Substitutions in a nanobody against spermidine acetyltransferase

Target, spermidine acetyltransferase: MIRLEAITKDNFQECIYLDIEEDQKKFVAANIYSIAGAYVALTNKDFIPMIYAIYYKDIMVGFIAMSYELENGAYYYDVYRFMIDKRYQNKGYGKEALQKALEIIRTYPHGKASVVKVIYTKDNLKAKKIYESIGFKDTGSVNSDGEIIAQLHL

Starting nanobody (the binder), numbered sequentially: QVQLVESGGGLVQAGGSLRLSCAASRRFYSSLAMAWFRQAPGKEREFVAKIKIADDSTTYGDSVKGRFTISRDKGKNTVYLQMDSLKPEDTAVYYCAALYHEYEGSRAYLELYWGQGTQVTVSS

Structure prediction before any mutation:
Amino acid sequence: MIRLEAITKDNFQECIYLDIEEDQKKFVAANIYSIAGAYVALTNKDFIPMIYAIYYKDIMVGFIAMSYELENGAYYYDVYRFMIDKRYQNKGYGKEALQKALEIIRTYPHGKASVVKVIYTKDNLKAKKIYESIGFKDTGSVNSDGEIIAQLHL
Amino acid sequence: QVQLVESGGGLVQAGGSLRLSCAASRRFYSSLAMAWFRQAPGKEREFVAKIKIADDSTTYGDSVKGRFTISRDKGKNTVYLQMDSLKPEDTAVYYCAALYHEYEGSRAYLELYWGQGTQVTVSS
Repeated sequence: MIRLEAITKDNFQECIYLDIEEDQKKFVAANIYSIAGAYVALTNKDFIPMIYAIYYKDIMVGFIAMSYELENGAYYYDVYRFMIDKRYQNKGYGKEALQKALEIIRTYPHGKASVVKVIYTKDNLKAKKIYESIGFKDTGSVNSDGEIIAQLHL
Repeated sequence: QVQLVESGGGLVQAGGSLRLSCAASRRFYSSLAMAWFRQAPGKEREFVAKIKIADDSTTYGDSVKGRFTISRDKGKNTVYLQMDSLKPEDTAVYYCAALYHEYEGSRAYLELYWGQGTQVTVSS
């Protein structure tokens, strides 16, 4: 069973090095950017972050970062980082983790919203397939970094 | 593990009232939210109401706002859904849900628990 677990001093190092080869640890990992961004969001009261390591049993297999935000007069939930470590891909863990996240979001933990949004790069066909299989649909919009925005109605 | 048990469902005529109860097998945490959902035949599960344990703040679905009231008994591990001005469209199985922050030593994780549901039928 997939669990969404808090980032702690005991698992932080493992989380930031997911998908990072040993000889590349001296470079900034993408997960650390999202974790730092969540801290900044809290101190600046920009959005409400919901960040977790993804576990299968006792094995950390991935990371998910979500938010509750207000934009143009409407509240929404957003999944702004979602990854499964390459060692654990193609085992259904990504779909199961996202389904668990959606089940939690549908309880509106930080407030009511009409949609959940996700982003992915156009060349990330694995992410696209997972999102579509769960019911996300492209909005026809991209963000400032050119990533495709898709959404699912709650 | 947490068990949630709903009760209070039944048959009622339109315009009537019912009160649902959800008893939890474990003590509420301040970070806990308790919610009611419903599912009518052939439809997706729909959010009804939520109460946050820390401050008793409430949220309601648009279709029930003004007619339904969620509350809890601070002395018991129980939440209630008072349903007034019932309509045939309120006919559904009503589920209690609880979002817990669980702890195993230093590890913390989210767990969402569901009850088995209780049937509410509103006749015209």

All structures and outcomes here are computed predictions, and none is a laboratory measurement.

1. The binder's R107, in CDR3, forms salt bridges with the target's E5 and D58 and rests against its Y55, close to the like-charged R3. What does R107->Q do? Result: It is predicted to impair binding greatly, and the starting design remains the running best. The mutant cannot be placed reliably. Neutral glutamine cannot form salt bridges, which probably outweighs any relief from repulsion.

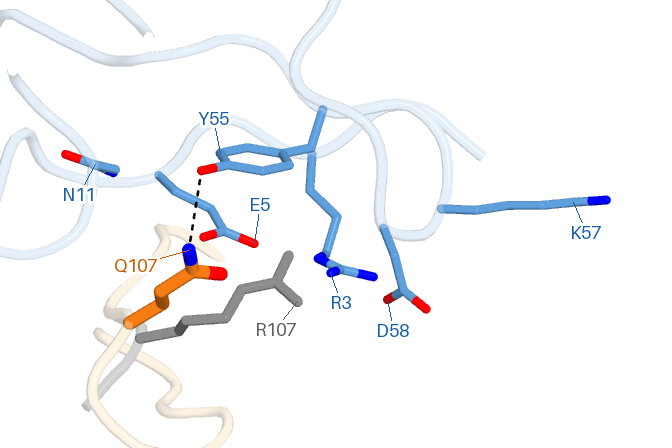
R107->Q near the target's R3, E5, Y55 and D58, with the old side chain gray, the new one orange and target residues blue. In every panel, a dashed line is a polar contact in that particular model; the discussion ignores those that don't recur across predictions.

2. The binder's L112, in CDR3, lies against E103 and T107 of a target helix. How does L112->Y fare? Result: A large predicted loss, with no dependable binding geometry. A rigid aromatic ring may not fit where leucine meets the helix.

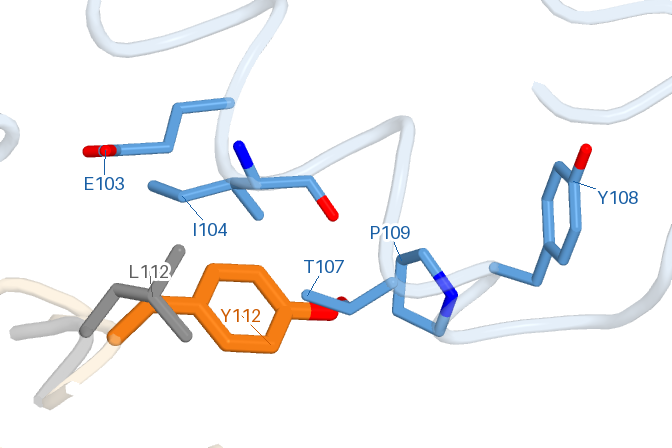
L112->Y, overlaid on the earlier pose, near the target's E103 and T107.

3. The binder's E104, in CDR3, makes a salt bridge with R3 on a target strand. What follows from E104->D? Result: The mutant is predicted to bind far more weakly, and its position is uncertain. Aspartate keeps the charge but is one carbon shorter, so reach may matter.

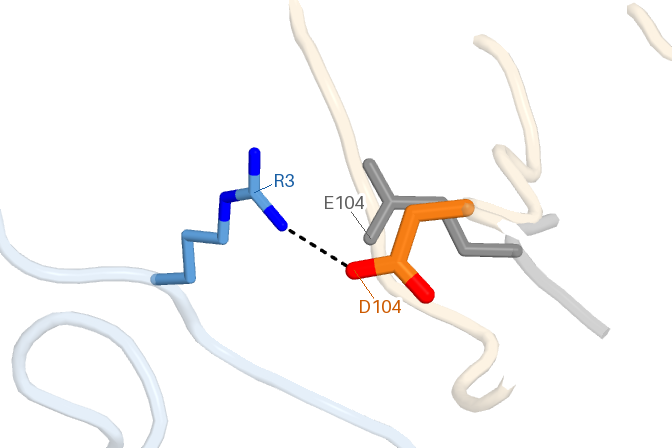
E104->D beside the target's R3.

4. Neither A33 in the binder's CDR1 nor K52 in its CDR2 touches the target consistently. What happens with A33->V and K52->N together? Result: The pair is predicted to improve binding, and this mutant becomes the running best. V33 sits against the target's loop residue P109, while N52 hydrogen-bonds to that proline's backbone. A small nonpolar group suits a proline ring and an amide suits an exposed backbone, but neither substitution can be credited separately.

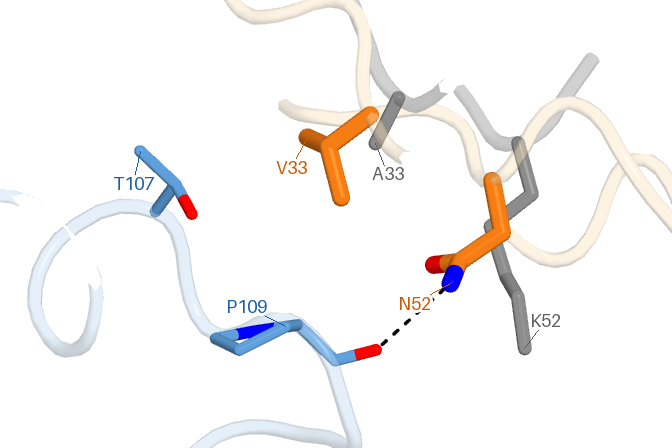
A33->V and K52->N near the target's T107 and P109.

5. The binder's V33 now touches the target's P109, and its T59, in CDR2, touches the target's K112. What is the effect of V33->F with T59->S? Result: They are predicted to destabilize the complex severely, leaving no trustworthy pose. Phenylalanine may crowd the target loop, and serine lacks threonine's methyl group; either could be responsible.

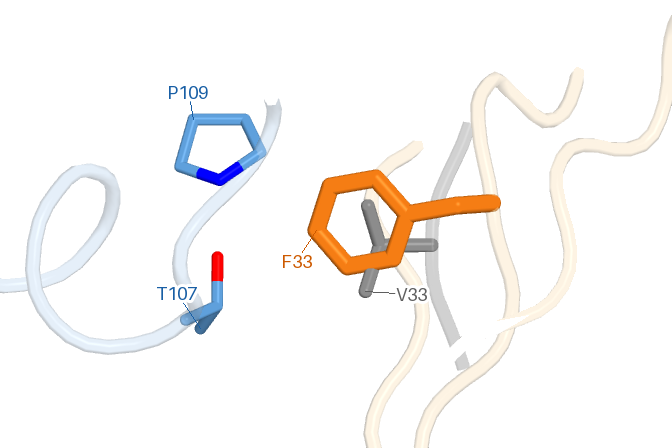
V33->F near the target's T107 and P109.

6. The binder's L112 still meets the target's E103 and T107. How does L112->F compare with the running best? Result: It is computed to be highly unfavorable, and the binder has no clear placement. Since phenylalanine fares poorly just as tyrosine does, the likely trouble is the ring itself, more than tyrosine's hydroxyl.

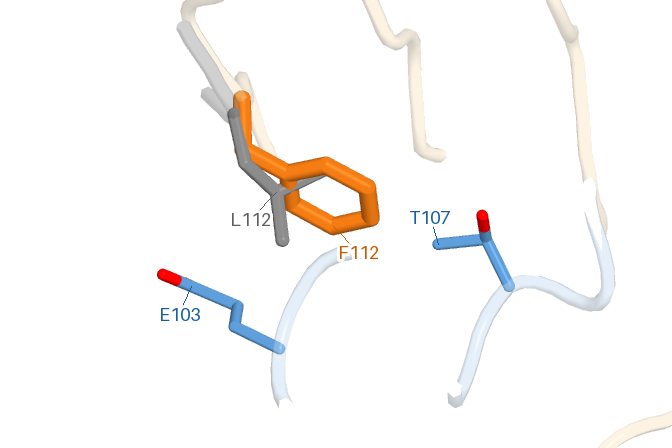
L112->F beside the target's E103 and T107.

7. The binder's E104 pairs with the target's R3, while its Y109, also in CDR3, hydrogen-bonds to R3 and lies against R3 and E5. What do E104->R and Y109->S do together? Result: The mutant is predicted to bind more weakly. R104 puts a positive charge near R3 in place of the salt bridge. S109 still touches R3 but loses the hydrogen bond and the E5 contact. Both changes plausibly contribute.

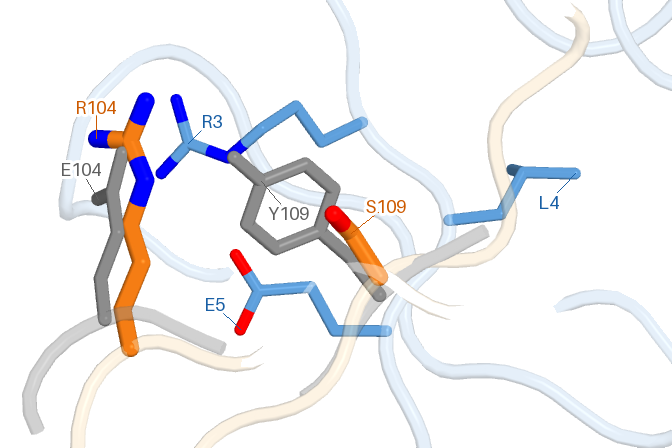
E104->R and Y109->S near the target's R3, L4 and E5.

8. In the running best, the binder's R107 hydrogen-bonds to the backbone of the target's K57, besides contacting E5, D58 and Y55. What comes of R107->F? Result: A large predicted loss, with no credible pose. A phenyl ring could in principle lie against Y55, but it offers neither charge nor a hydrogen-bond donor.

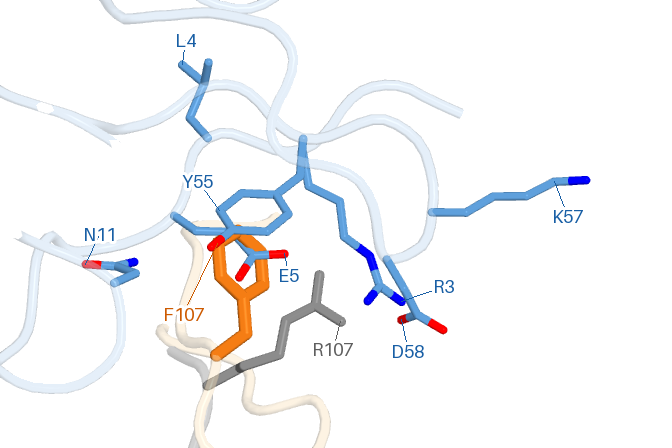
R107->F, overlaid on the earlier pose, near the target's E5, Y55, K57 and D58.

9. The binder's E104 retains its salt bridge to the target's R3. How does E104->D fare with V33 and N52 present? Result: It is predicted to impair binding, though less drastically than before. D104 keeps the salt bridge, and the binder's R107 gains packing against the target's E5. These contacts do not explain the loss, although the shorter side chain might strain the loop.

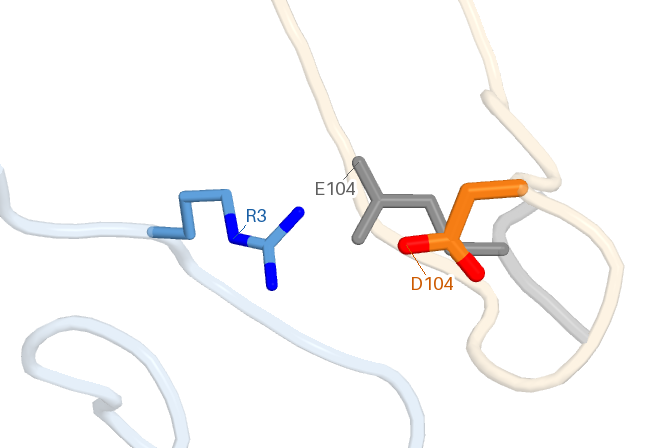
E104->D and the target's R3.

10. The binder's L99, in CDR3, rests on I104 of the target helix. What does L99->G do? Result: It is predicted to destabilize the complex greatly, and no reliable arrangement emerges. Glycine removes the side chain behind this hydrophobic contact and may also loosen the base of CDR3.

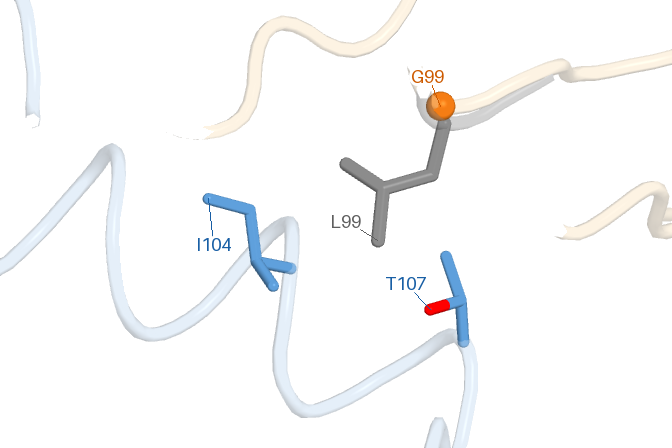
L99->G, overlaid on the earlier pose, near the target's I104 and T107.

11. The binder's K50, in CDR2, lies along the target's Y108 and hydrogen-bonds to its backbone, while the binder's T59 touches the target's K112. What follows from K50->F with T59->S? Result: The pair is computed to be strongly unfavorable, with the pose left unresolved. Phenylalanine cannot donate lysine's hydrogen bond. However, T59->S also appears in mutant 5 and is never tested alone, so the cause stays open.

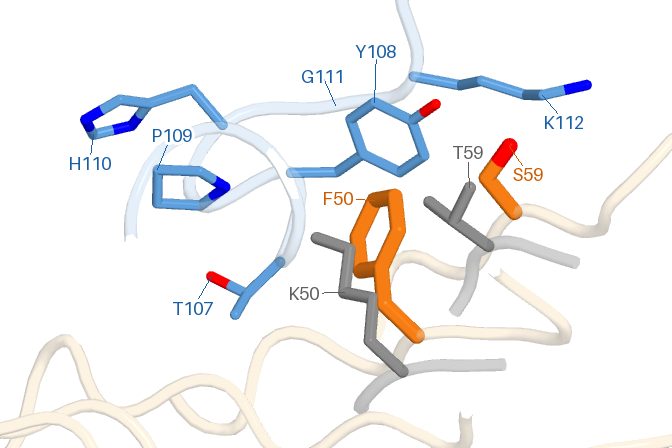
K50->F and T59->S near the target's Y108, P109 and K112.

12. The binder's T59 contacts the target's K112, and its L112 contacts the target's E103 and T107. How do T59->P and L112->F fare together? Result: The mutant is predicted to bind much more weakly and cannot be positioned with confidence. L112->F alone is enough for a large predicted loss, so little can be learned about proline, though it could distort the binder's backbone.

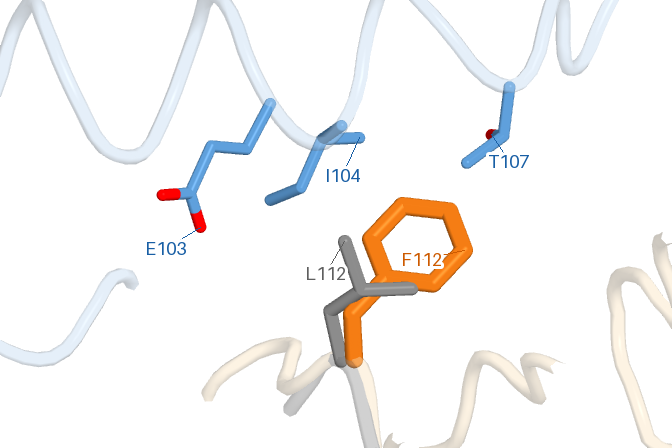
L112->F, overlaid on the earlier pose, near the target's E103, I104 and T107.

13. The binder's R107 bridges the target's E5 and D58, and its L112 meets the target helix at E103 and T107. What is the effect of R107->K with L112->Y? Result: They are predicted to impair binding severely, and the binding geometry is unclear. Lysine keeps the charge but lacks arginine's broad, flat hydrogen-bonding tip. Still, L112->Y alone gives a large predicted loss in the starting design, so lysine cannot be judged separately.

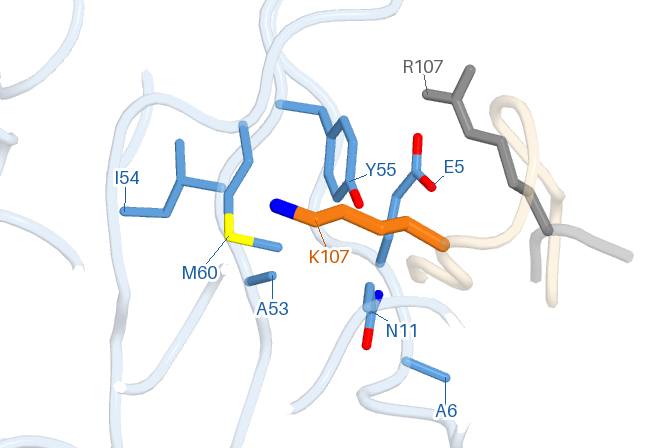
R107->K, overlaid on the earlier pose, near the target's E5, A6 and Y55.

14. The binder's A108, in CDR3, shares a backbone-to-backbone hydrogen bond with A6 in a target loop. What happens with A108->G? Result: The substitution is computed to be unfavorable. The hydrogen bond survives, so the contacts offer no explanation. Glycine's extra flexibility may make this stretch costlier to hold in place.

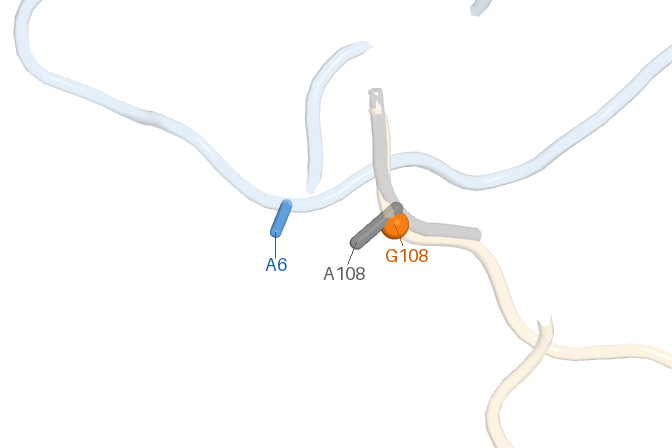
A108->G beside the target's A6.

15. The binder's R107 engages the target's E5, D58, Y55 and K57. How does R107->Y compare? Result: The mutant is predicted to bind far more weakly, with no dependable placement. Tyrosine can hydrogen-bond but, like glutamine and phenylalanine, lacks the positive charge that the two acidic residues seem to call for.

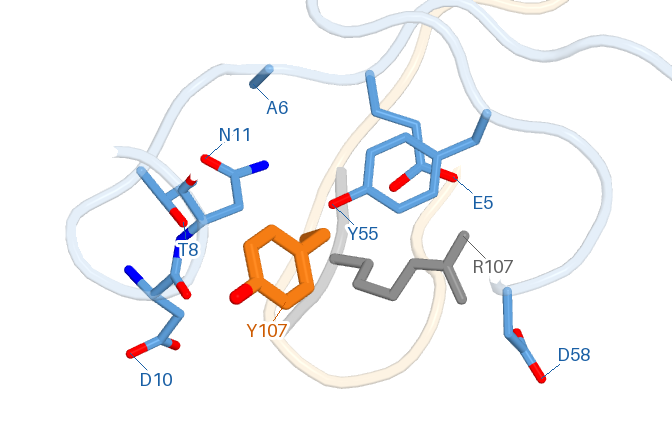
R107->Y, overlaid on the earlier pose, near the target's E5, Y55 and D58.

16. The binder's A108 meets the target's A6 through a backbone hydrogen bond. What does A108->Q do? Result: A predicted gain, making this mutant the running best. Q108 keeps the hydrogen bond and adds packing against A6. The longer side chain probably supplies contact surface without glycine's looseness.

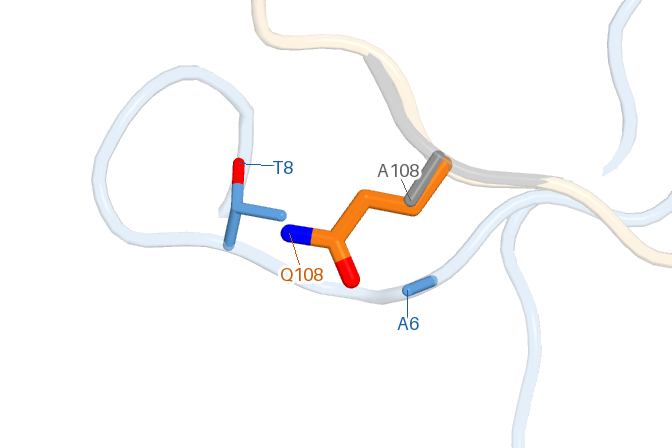
A108->Q near the target's A6 and T8.

The best design overall carries A33->V, K52->N and A108->Q. It is predicted to bind much more tightly than the starting design, with moderate confidence in the modelled interface.

Final nanobody: QVQLVESGGGLVQAGGSLRLSCAASRRFYSSLVMAWFRQAPGKEREFVAKINIADDSTTYGDSVKGRFTISRDKGKNTVYLQMDSLKPEDTAVYYCAALYHEYEGSRQYLELYWGQGTQVTVSS

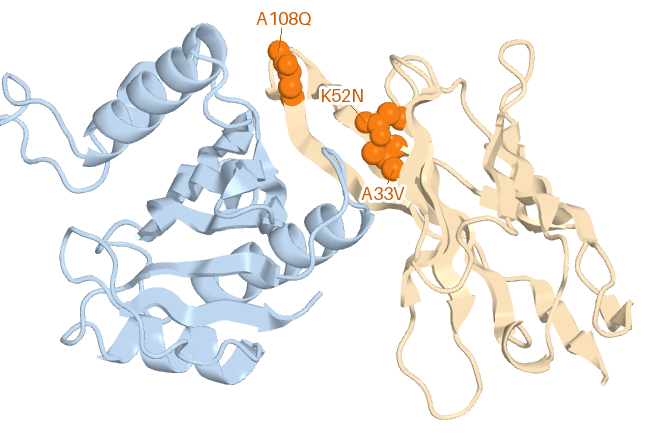
The final complex, with the target pale blue, the binder pale orange and side chains that differ from the start as orange spheres.

For this target, the predictions favor a CDR3 that follows the backbone at the target's L4 and A6, using the binder's L110 and Q108. Nearby, they favor arginine at binder position 107 for the target's E5 and D58, and glutamate at 104 for its R3, probably helped by tyrosine at 109. Against the target helix, they favor leucine at binder positions 99 and 112. At the target's Y108 and P109, the favored binder combination is valine at 33 for packing, with lysine at 50 and asparagine at 52 as hydrogen-bond donors. The binder's F37, F47, D62, S106 and E111 also make contacts but remain untested.

The predictions argue against neutral residues at binder position 107, aromatic rings at 112, aspartate at 104, and glycine at 99 or 108. Phenylalanine at 33 or 50, serine or proline at 59, arginine at 104, lysine at 107 and serine at 109 deserve caution, though each appears only alongside another substitution.